The starting design is a 74-residue minibinder that lays its first and third helices against a LysM domain-containing protein from Oceanobacillus indicireducens.

Target sequence, which may be only part of the protein: MKRKSGGGGNTYTVKKGDTLWSIAQAHNMTVQQLKDLNGLTSDDIYPGQVLIVSGGGAVYHTVKKGETLWGIAQQYNTTVNAIKSLNGLTSDVIQPGQRLRVK

Starting binder: SAYIRAEMEEMVASLRSMLTALRLAGPELFRRHIAEARRLIDAVKRASPEEYRRIRSEIERFLREADAEIKRRQ

Folding the sequences together gives this model.
Amino acid sequence: MKRKSGGGGNTYTVKKGDTLWSIAQAHNMTVQQLKDLNGLTSDDIYPGQVLIVSGGGAVYHTVKKGETLWGIAQQYNTTVNAIKSLNGLTSDVIQPGQRLRVK
Amino acid sequence: SAYIRAEMEEMVASLRSMLTALRLAGPELFRRHIAEARRLIDAVKRASPEEYRRIRSEIERFLREADAEIKRRQ
């Protein structure tokens, strides 16, 4: 079995009281992303069901005109150094339209 | 503690990234803010954790004001 970076290998076992929304939020996914990953066509889930989750899936931000790394870090409750590390940035320069992983 | 030293390093990174953003925003903004940004960076680098705690709010205020000013000038 071949693995993609950050993909496919993480699972979560549904517990009583879970919803797709609560599971997706816990794993930094949308409900639709979670459904697509598992081939779900409805919102129904059941205790004991095993779902594939992306294991703290990446969150992306497209840089807007006038934004700063510090401002983006505040928006996502993270740090400048965390964003730089996630993206391999060696400089503090960012440009409008640049796609940054923020989580 | 290790947490405060890590926060101090993050604050230096925040200040340096803001100085870069000010430089890119234009010479007027850069000239207005460069001396304070450099002073704050030096202050954090030299500070004990106790000294850092006393200036933390000043640094946060500088970052908020600079960020807002750059945003307004787009």

On binder helix 1, Glu10 hydrogen-bonds to target Thr79 and Asn81. Ser17, Thr20 and Leu24 cover target Asp92 and Val93, while Met18 and Ala21 meet the patch formed by target Thr68 and Trp70. On binder helix 3, Leu63, Arg64 and Asp67 gather around that tryptophan, and Asp67 hydrogen-bonds to target Thr68. Farther along, the binder's Ile70 reaches target Gly66 and Thr68, and its Gln74 rests against target Lys65.

All structures and outcomes here come from computation, and none is a measurement of binding. Each mutant is built on the working design, the best so far, and compared with it. Residues belong to the binder unless marked as the target's.

## Mutant 1

Q: What does Leu63→Phe do on helix 3?

A: It comes out far behind in the prediction. Leu63 lies against target Trp70, and with phenylalanine there the model cannot place the binder reliably. Aromatic rings can stack well, but this spot may lack room for a larger, stiffer side chain.

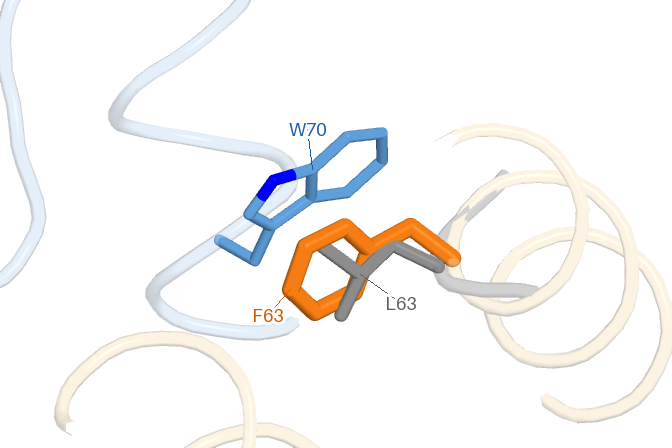
Leu63→Phe, laid onto the earlier pose, with the old side chain gray, the new one orange and target Trp70 blue. Each close-up shows one of several predicted models, with close polar atoms joined by dashes; the text goes by what most predictions agree on, which may be fewer bonds.

## Mutant 2

Q: How does Ser1→Asp, at the start of the chain, fare?

A: The calculation is indifferent to it. Neither residue keeps up any contact with the target, so the added negative charge probably has nothing to act on. Ser1 stays.

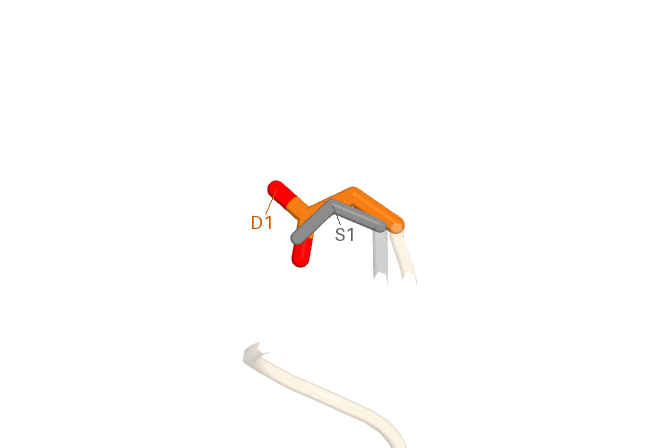
Ser1→Asp, with the old binder laid onto the new pose and no target residue near enough to draw.

## Mutant 3

Q: What comes of Ala13→Val/Lys71→His, on helices 1 and 3?

A: The pair comes out level in the prediction and is not kept. Valine settles against target Val80 and Asn81, which alanine only grazes, while residue 71 brushes target Gly66 either way. Glu10 gains a hydrogen bond to the backbone of target Val80 but gives up bonds to target Thr79 and Asn81, so gains and losses may cancel.

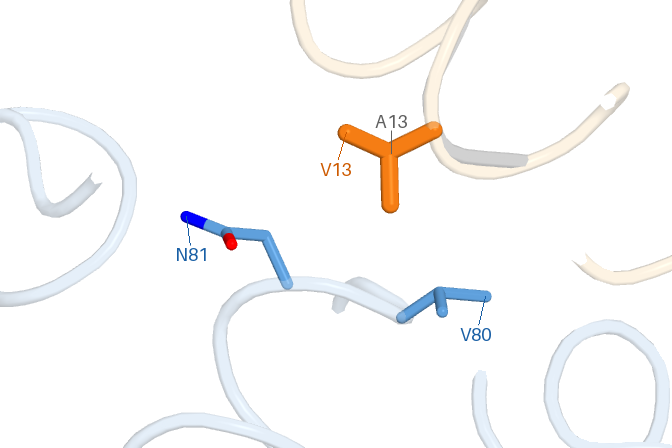
Ala13→Val beside target Val80 and Asn81, with the old binder laid onto the new pose.

## Mutant 4

Q: What happens with Ser17→Leu/Thr20→Ile on helix 1?

A: The calculation strongly disfavors it. Both original residues sit against target Asp92, with Thr20 also meeting target Val93, and the mutant has no dependable placement. Replacing small hydroxyl-bearing side chains with greasy ones may crowd the aspartate or cut it off from water, though neither swap can be blamed individually.

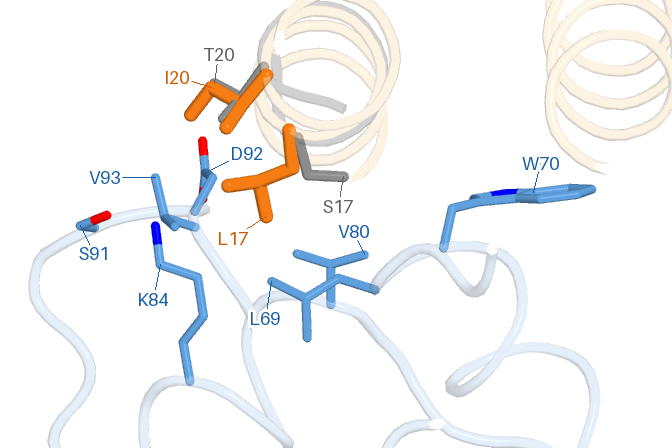
Ser17→Leu/Thr20→Ile, laid onto the earlier pose, among target residues including Leu69, Val80, Asp92 and Val93.

## Mutant 5

Q: Does Glu9→Tyr, on helix 1, make a difference?

A: By the model, binding is about as likely as before. Tyrosine, like glutamate, only skims target Asn81. Nearby Ala13 comes into closer contact with target Val80, to no evident benefit, and Glu9 stays.

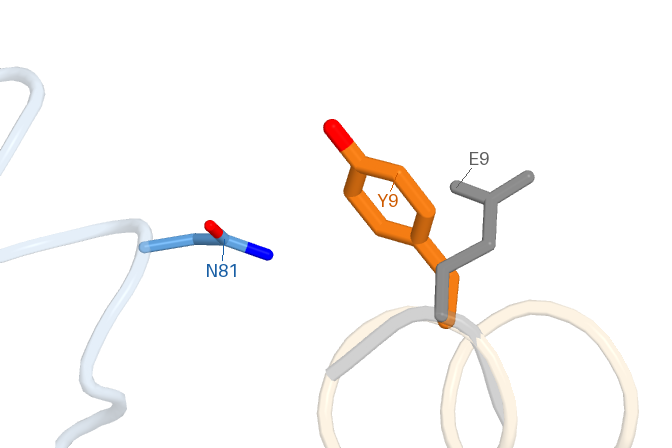
Glu9→Tyr near target Asn81.

## Mutant 6

Q: What is the effect of Ala13→Lys on helix 1?

A: This mutant is much less likely to bind, by the model. Alanine sits just within reach of target Val80 and Asn81, and with lysine no convincing complex forms. A long, charged side chain probably fits poorly in a space that accepts valine.

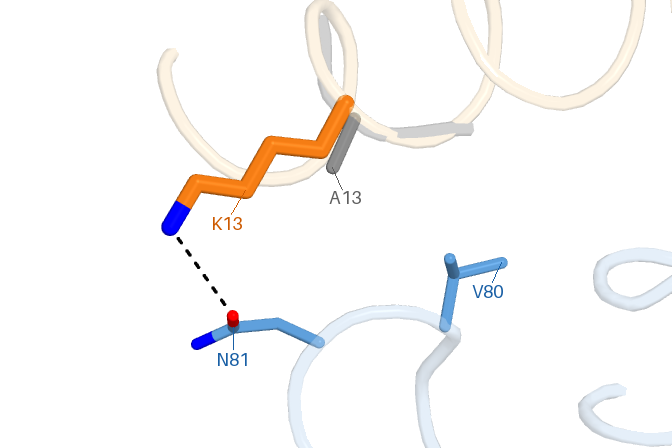
Ala13→Lys beside target Val80 and Asn81.

## Mutant 7

Q: How does helix 3 take Leu63→Phe/Arg64→Tyr?

A: The prediction puts it far behind. Leu63 and Arg64 both flank target Trp70, and with two rings in their place the binder's position becomes uncertain. Phe63 alone is enough for such a loss, so all that can be said of Tyr64 is that it brings no rescue.

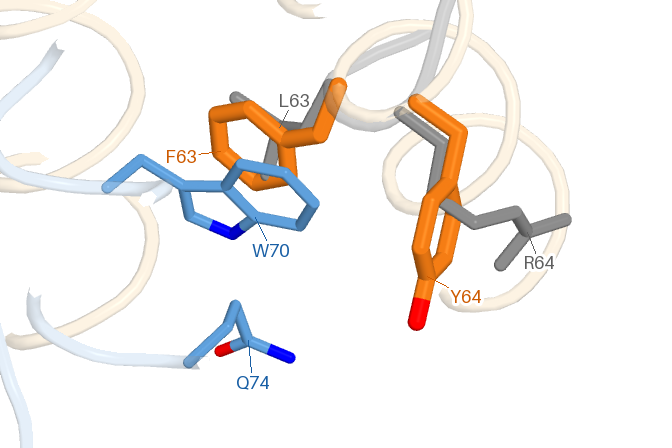
Leu63→Phe/Arg64→Tyr with the target's Trp70 and Gln74.

## Mutant 8

Q: Where does Glu9→Asn leave the design?

A: It is neither favored nor disfavored by the calculation, and is set aside. The shorter, neutral side chain has the same marginal contact with target Asn81. With acid, amide and aromatic residues faring alike, position 9 seems to contribute little.

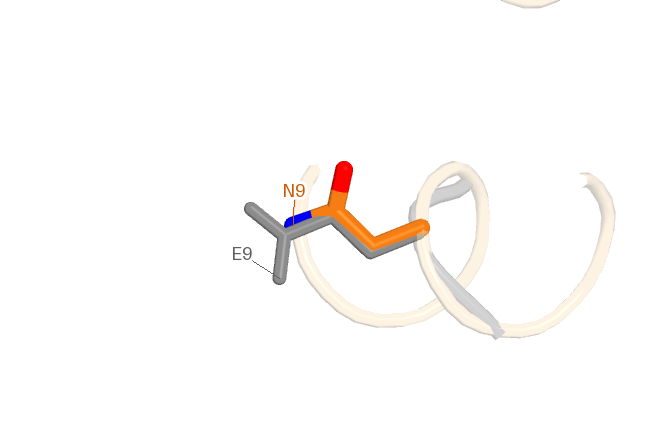
Glu9→Asn, with no target residue close enough to show.

## Mutant 9

Q: What about Ala13→Arg?

A: It is heavily disfavored by the calculation. Alanine's light contact with target Val80 and Asn81 gives way to a complex the model cannot settle. Arginine echoes lysine, suggesting that length, positive charge or both are unwelcome here.

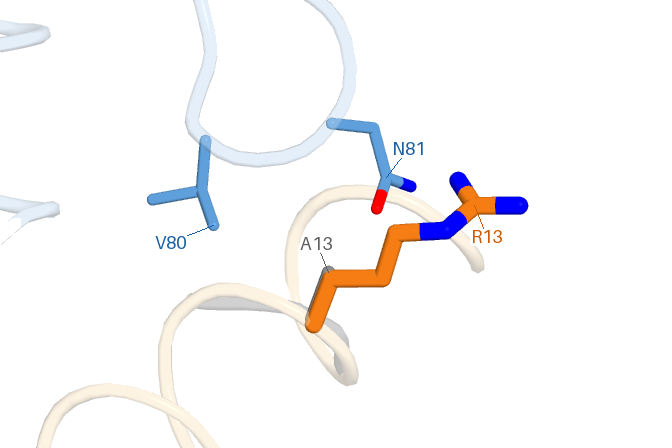
Ala13→Arg, laid onto the earlier pose, next to target Val80 and Asn81.

## Mutant 10

Q: What follows from Asp67→Asn on helix 3?

A: It comes out ahead in the prediction and becomes the working design. Asparagine keeps aspartate's hydrogen bond to target Thr68 and its contact with target Trp70, while Ile70 loses touch with that threonine. The contacts therefore do not explain the gain. One possibility is that a neutral amide is easier to bury beside the tryptophan than a carboxylate of similar shape, which holds water more tightly.

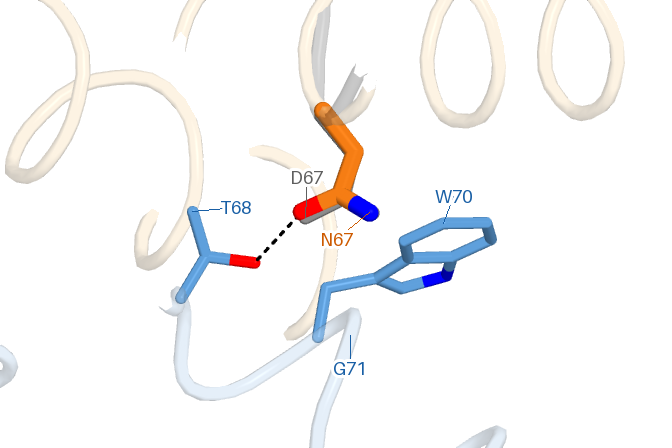
Asp67→Asn with target Thr68, Trp70 and Gly71.

## Mutant 11

Q: How does Arg16→Glu, a charge reversal on helix 1, turn out?

A: It falls far behind the new working design in the prediction. Arg16 lies at the fringe of target Asp92, and the mutant cannot be positioned with any certainty. Repulsion between the two acids could contribute in this sequence, but so faint a contact is thin evidence.

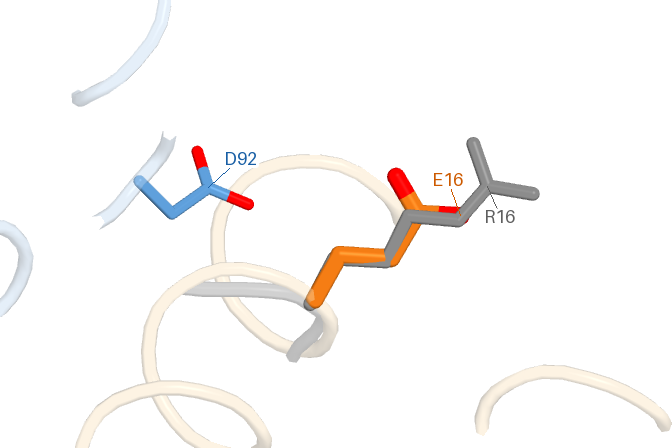
Arg16→Glu near target Asp92.

## Mutant 12

Q: What does Arg16→Tyr/Leu63→Trp do across helices 1 and 3?

A: By the model, binding becomes far less likely. Where Arg16 skirts target Asp92 and Leu63 leans on target Trp70, the mutant yields no trustworthy arrangement. Crowding at position 63 would agree with the phenylalanine results, although Tyr16 may share the blame.

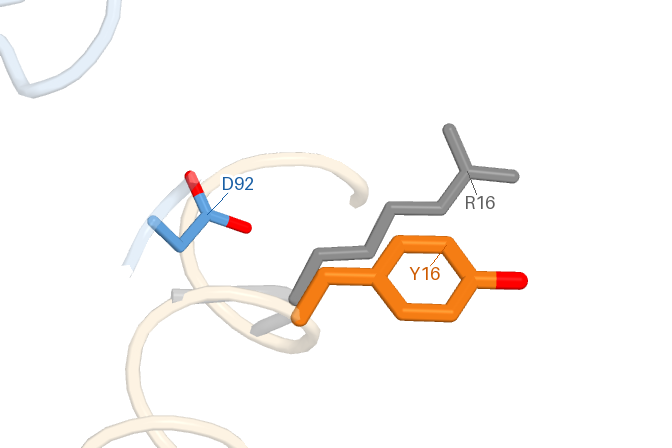
Arg16→Tyr, laid onto the earlier pose, near target Asp92.

## Mutant 13

Q: What is the result of Gln74→Arg at the binder's tail?

A: The calculation disfavors it by a wide margin. In the working design, Gln74 nestles against target Lys65 and Gly66 and hydrogen-bonds to their backbone. Arginine keeps only a glancing contact with that lysine, and Ile70's return to target Thr68 does not compensate. The lost bonds and the meeting of two positive charges are plausible causes.

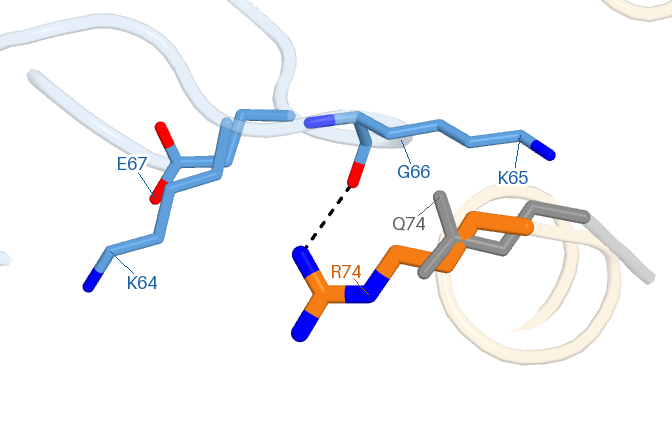
Gln74→Arg by target Lys64, Lys65, Gly66 and Glu67, with the old binder laid onto the new pose.

## Mutant 14

Q: How does Arg16→Glu/Glu60→Lys, on helices 1 and 3, compare?

A: The pair is favored by the calculation, and both swaps join Asn67 in the working design. Residue 16 still only grazes target Asp92, and residue 60 has no lasting target contact before or after, so the contacts offer no explanation.

Since Glu16 alone falls far behind on the same background, adding Lys60 is what turns the outcome around. The opposite reversals restore the binder's net charge, so charge balance may be the reason. Lys60 is not tested without Glu16.

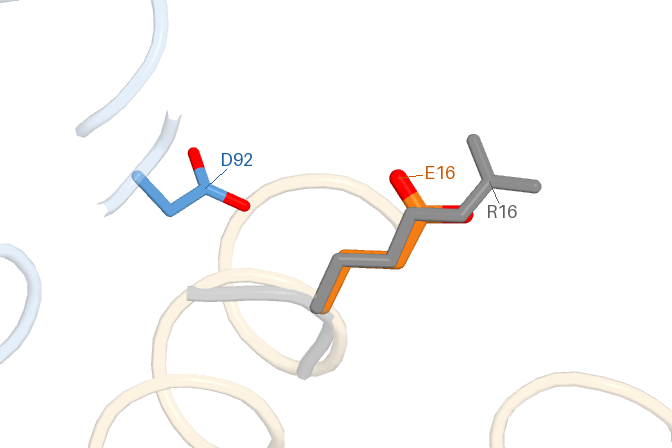
The Arg16→Glu swap beside target Asp92.

## Mutant 15

Q: What happens when helix 1 carries Arg23→Glu/Leu24→Val?

A: The prediction is essentially unchanged, and neither swap is kept. Residue 23 makes no sustained target contact with either charge. The shorter valine draws back from target Val93, which leucine touches fully, at no apparent cost.

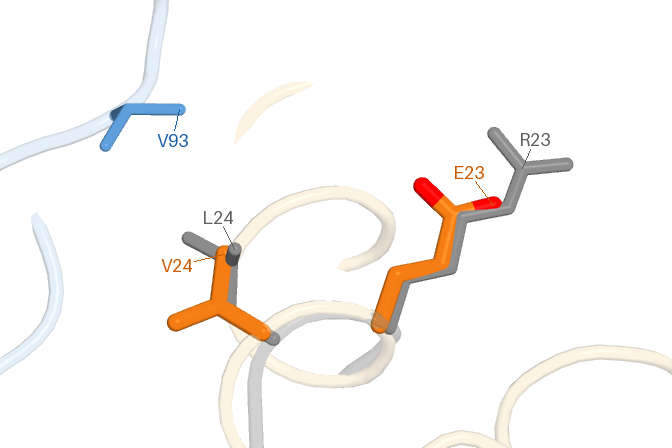
Arg23→Glu/Leu24→Val with target Val93.

## Mutant 16

Q: And Leu24→Val by itself?

A: It ties with the working design in the calculation. Contact with target Val93 again thins, suggesting that leucine's full reach is dispensable. With nothing gained, Leu24 remains.

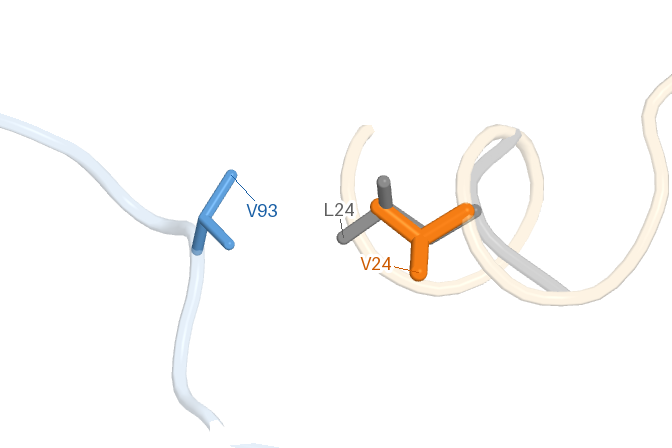
Leu24→Val next to target Val93.

## Mutant 17

Q: What does Arg23→Glu/His33→Leu bring, on helices 1 and 2?

A: The model finds it no more or less likely to bind, and it is dropped. Neither position engages the target steadily, before or after. Elsewhere, Glu10 gains a hydrogen bond to the backbone of target Asn81 and Ile70 meets target Gly66, while Ser17 parts from target Val80.

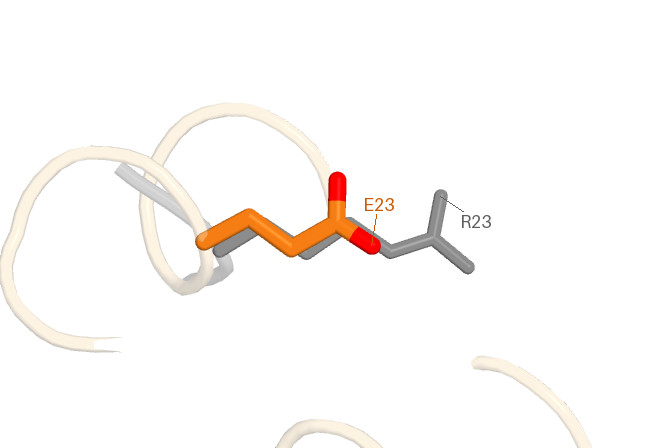
Arg23→Glu, with no target residue within drawing range.

## Mutant 18

Q: How does Ala13→Ile/Glu16→Leu fare on helix 1?

A: It comes out behind in the prediction. Isoleucine presses against target Val80 and Asn81 more fully than alanine, and residue 16 stays at the edge of target Asp92. Glu10 trades its hydrogen bond and packing with target Asn81 for a bond to that residue's backbone, and Ser17 loses target Leu69. The extra bulk may displace these neighbors, or removing Glu16 may upset the charge balance; this mutant cannot separate the two.

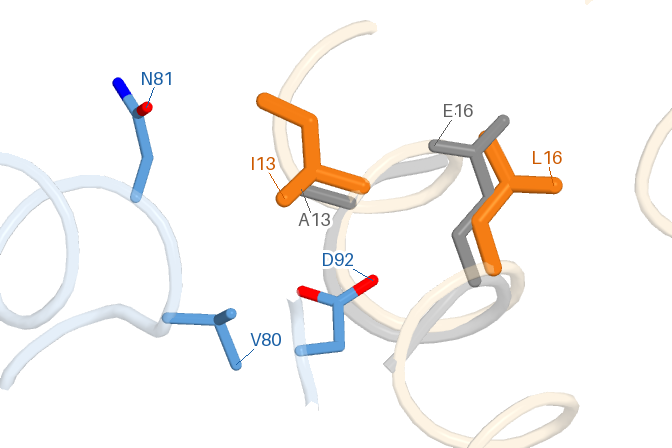
Ala13→Ile/Glu16→Leu with target Val80, Asn81 and Asp92.

## Mutant 19

Q: What does Arg23→Glu do alone?

A: It draws level in the prediction and is not adopted. Residue 23 remains off the interface, and Glu10 picks up a hydrogen bond to the backbone of target Asn81. The same reversal matters greatly at position 16, so the location of a charge seems to count as well as the total.

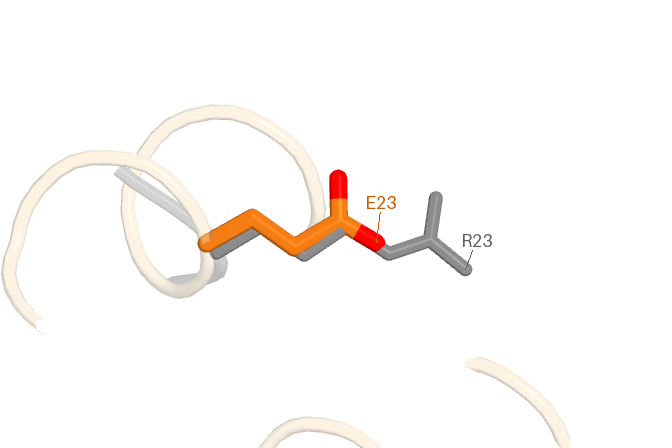
Arg23→Glu, with no target residue near enough to appear.

## The best design

The best design overall is mutant 14, which carries Arg16→Glu/Glu60→Lys/Asp67→Asn. It comes out ahead of the start in the prediction, and its interface is modelled with confidence.

Final binder: SAYIRAEMEEMVASLESMLTALRLAGPELFRRHIAEARRLIDAVKRASPEEYRRIRSEIKRFLREANAEIKRRQ

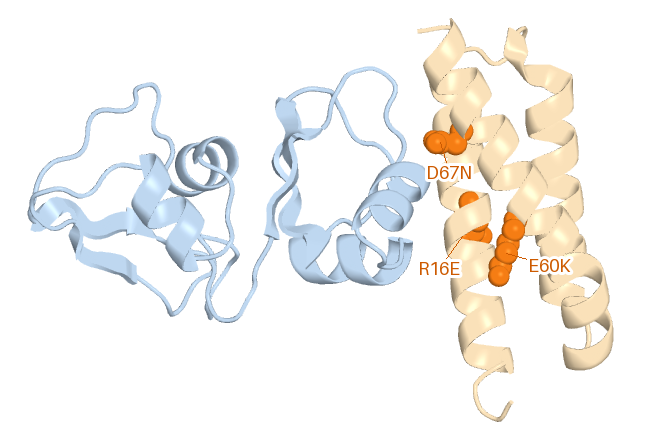
The whole final complex, with the target pale blue, the binder pale orange and side chains that differ from the start as orange spheres.

## What this target wants

The predictions favor a binder that surrounds target Trp70 with Met18, Leu63, Arg64 and Asn67. At position 67 they prefer a neutral amide to an acid, with the hydrogen bond to target Thr68 preserved. At position 63 they prefer leucine, as every mutant with an aromatic ring there falls far behind. At the tail, glutamine suits target Lys65 and Gly66 much better than arginine.

Along helix 1, the favored design keeps Glu10 as a hydrogen-bonding partner for target Thr79 and Asn81, and small polar Ser17 and Thr20 against target Asp92; making both of the latter hydrophobic is disfavored. Position 13 appears best kept small, with lysine and arginine avoided. Positions 1, 9, 23 and 24 tolerate the swaps tried without gaining from them.

Finally, the predictions favor Glu16 only in company with Lys60, so charges at and beyond the rim of the interface are best judged together.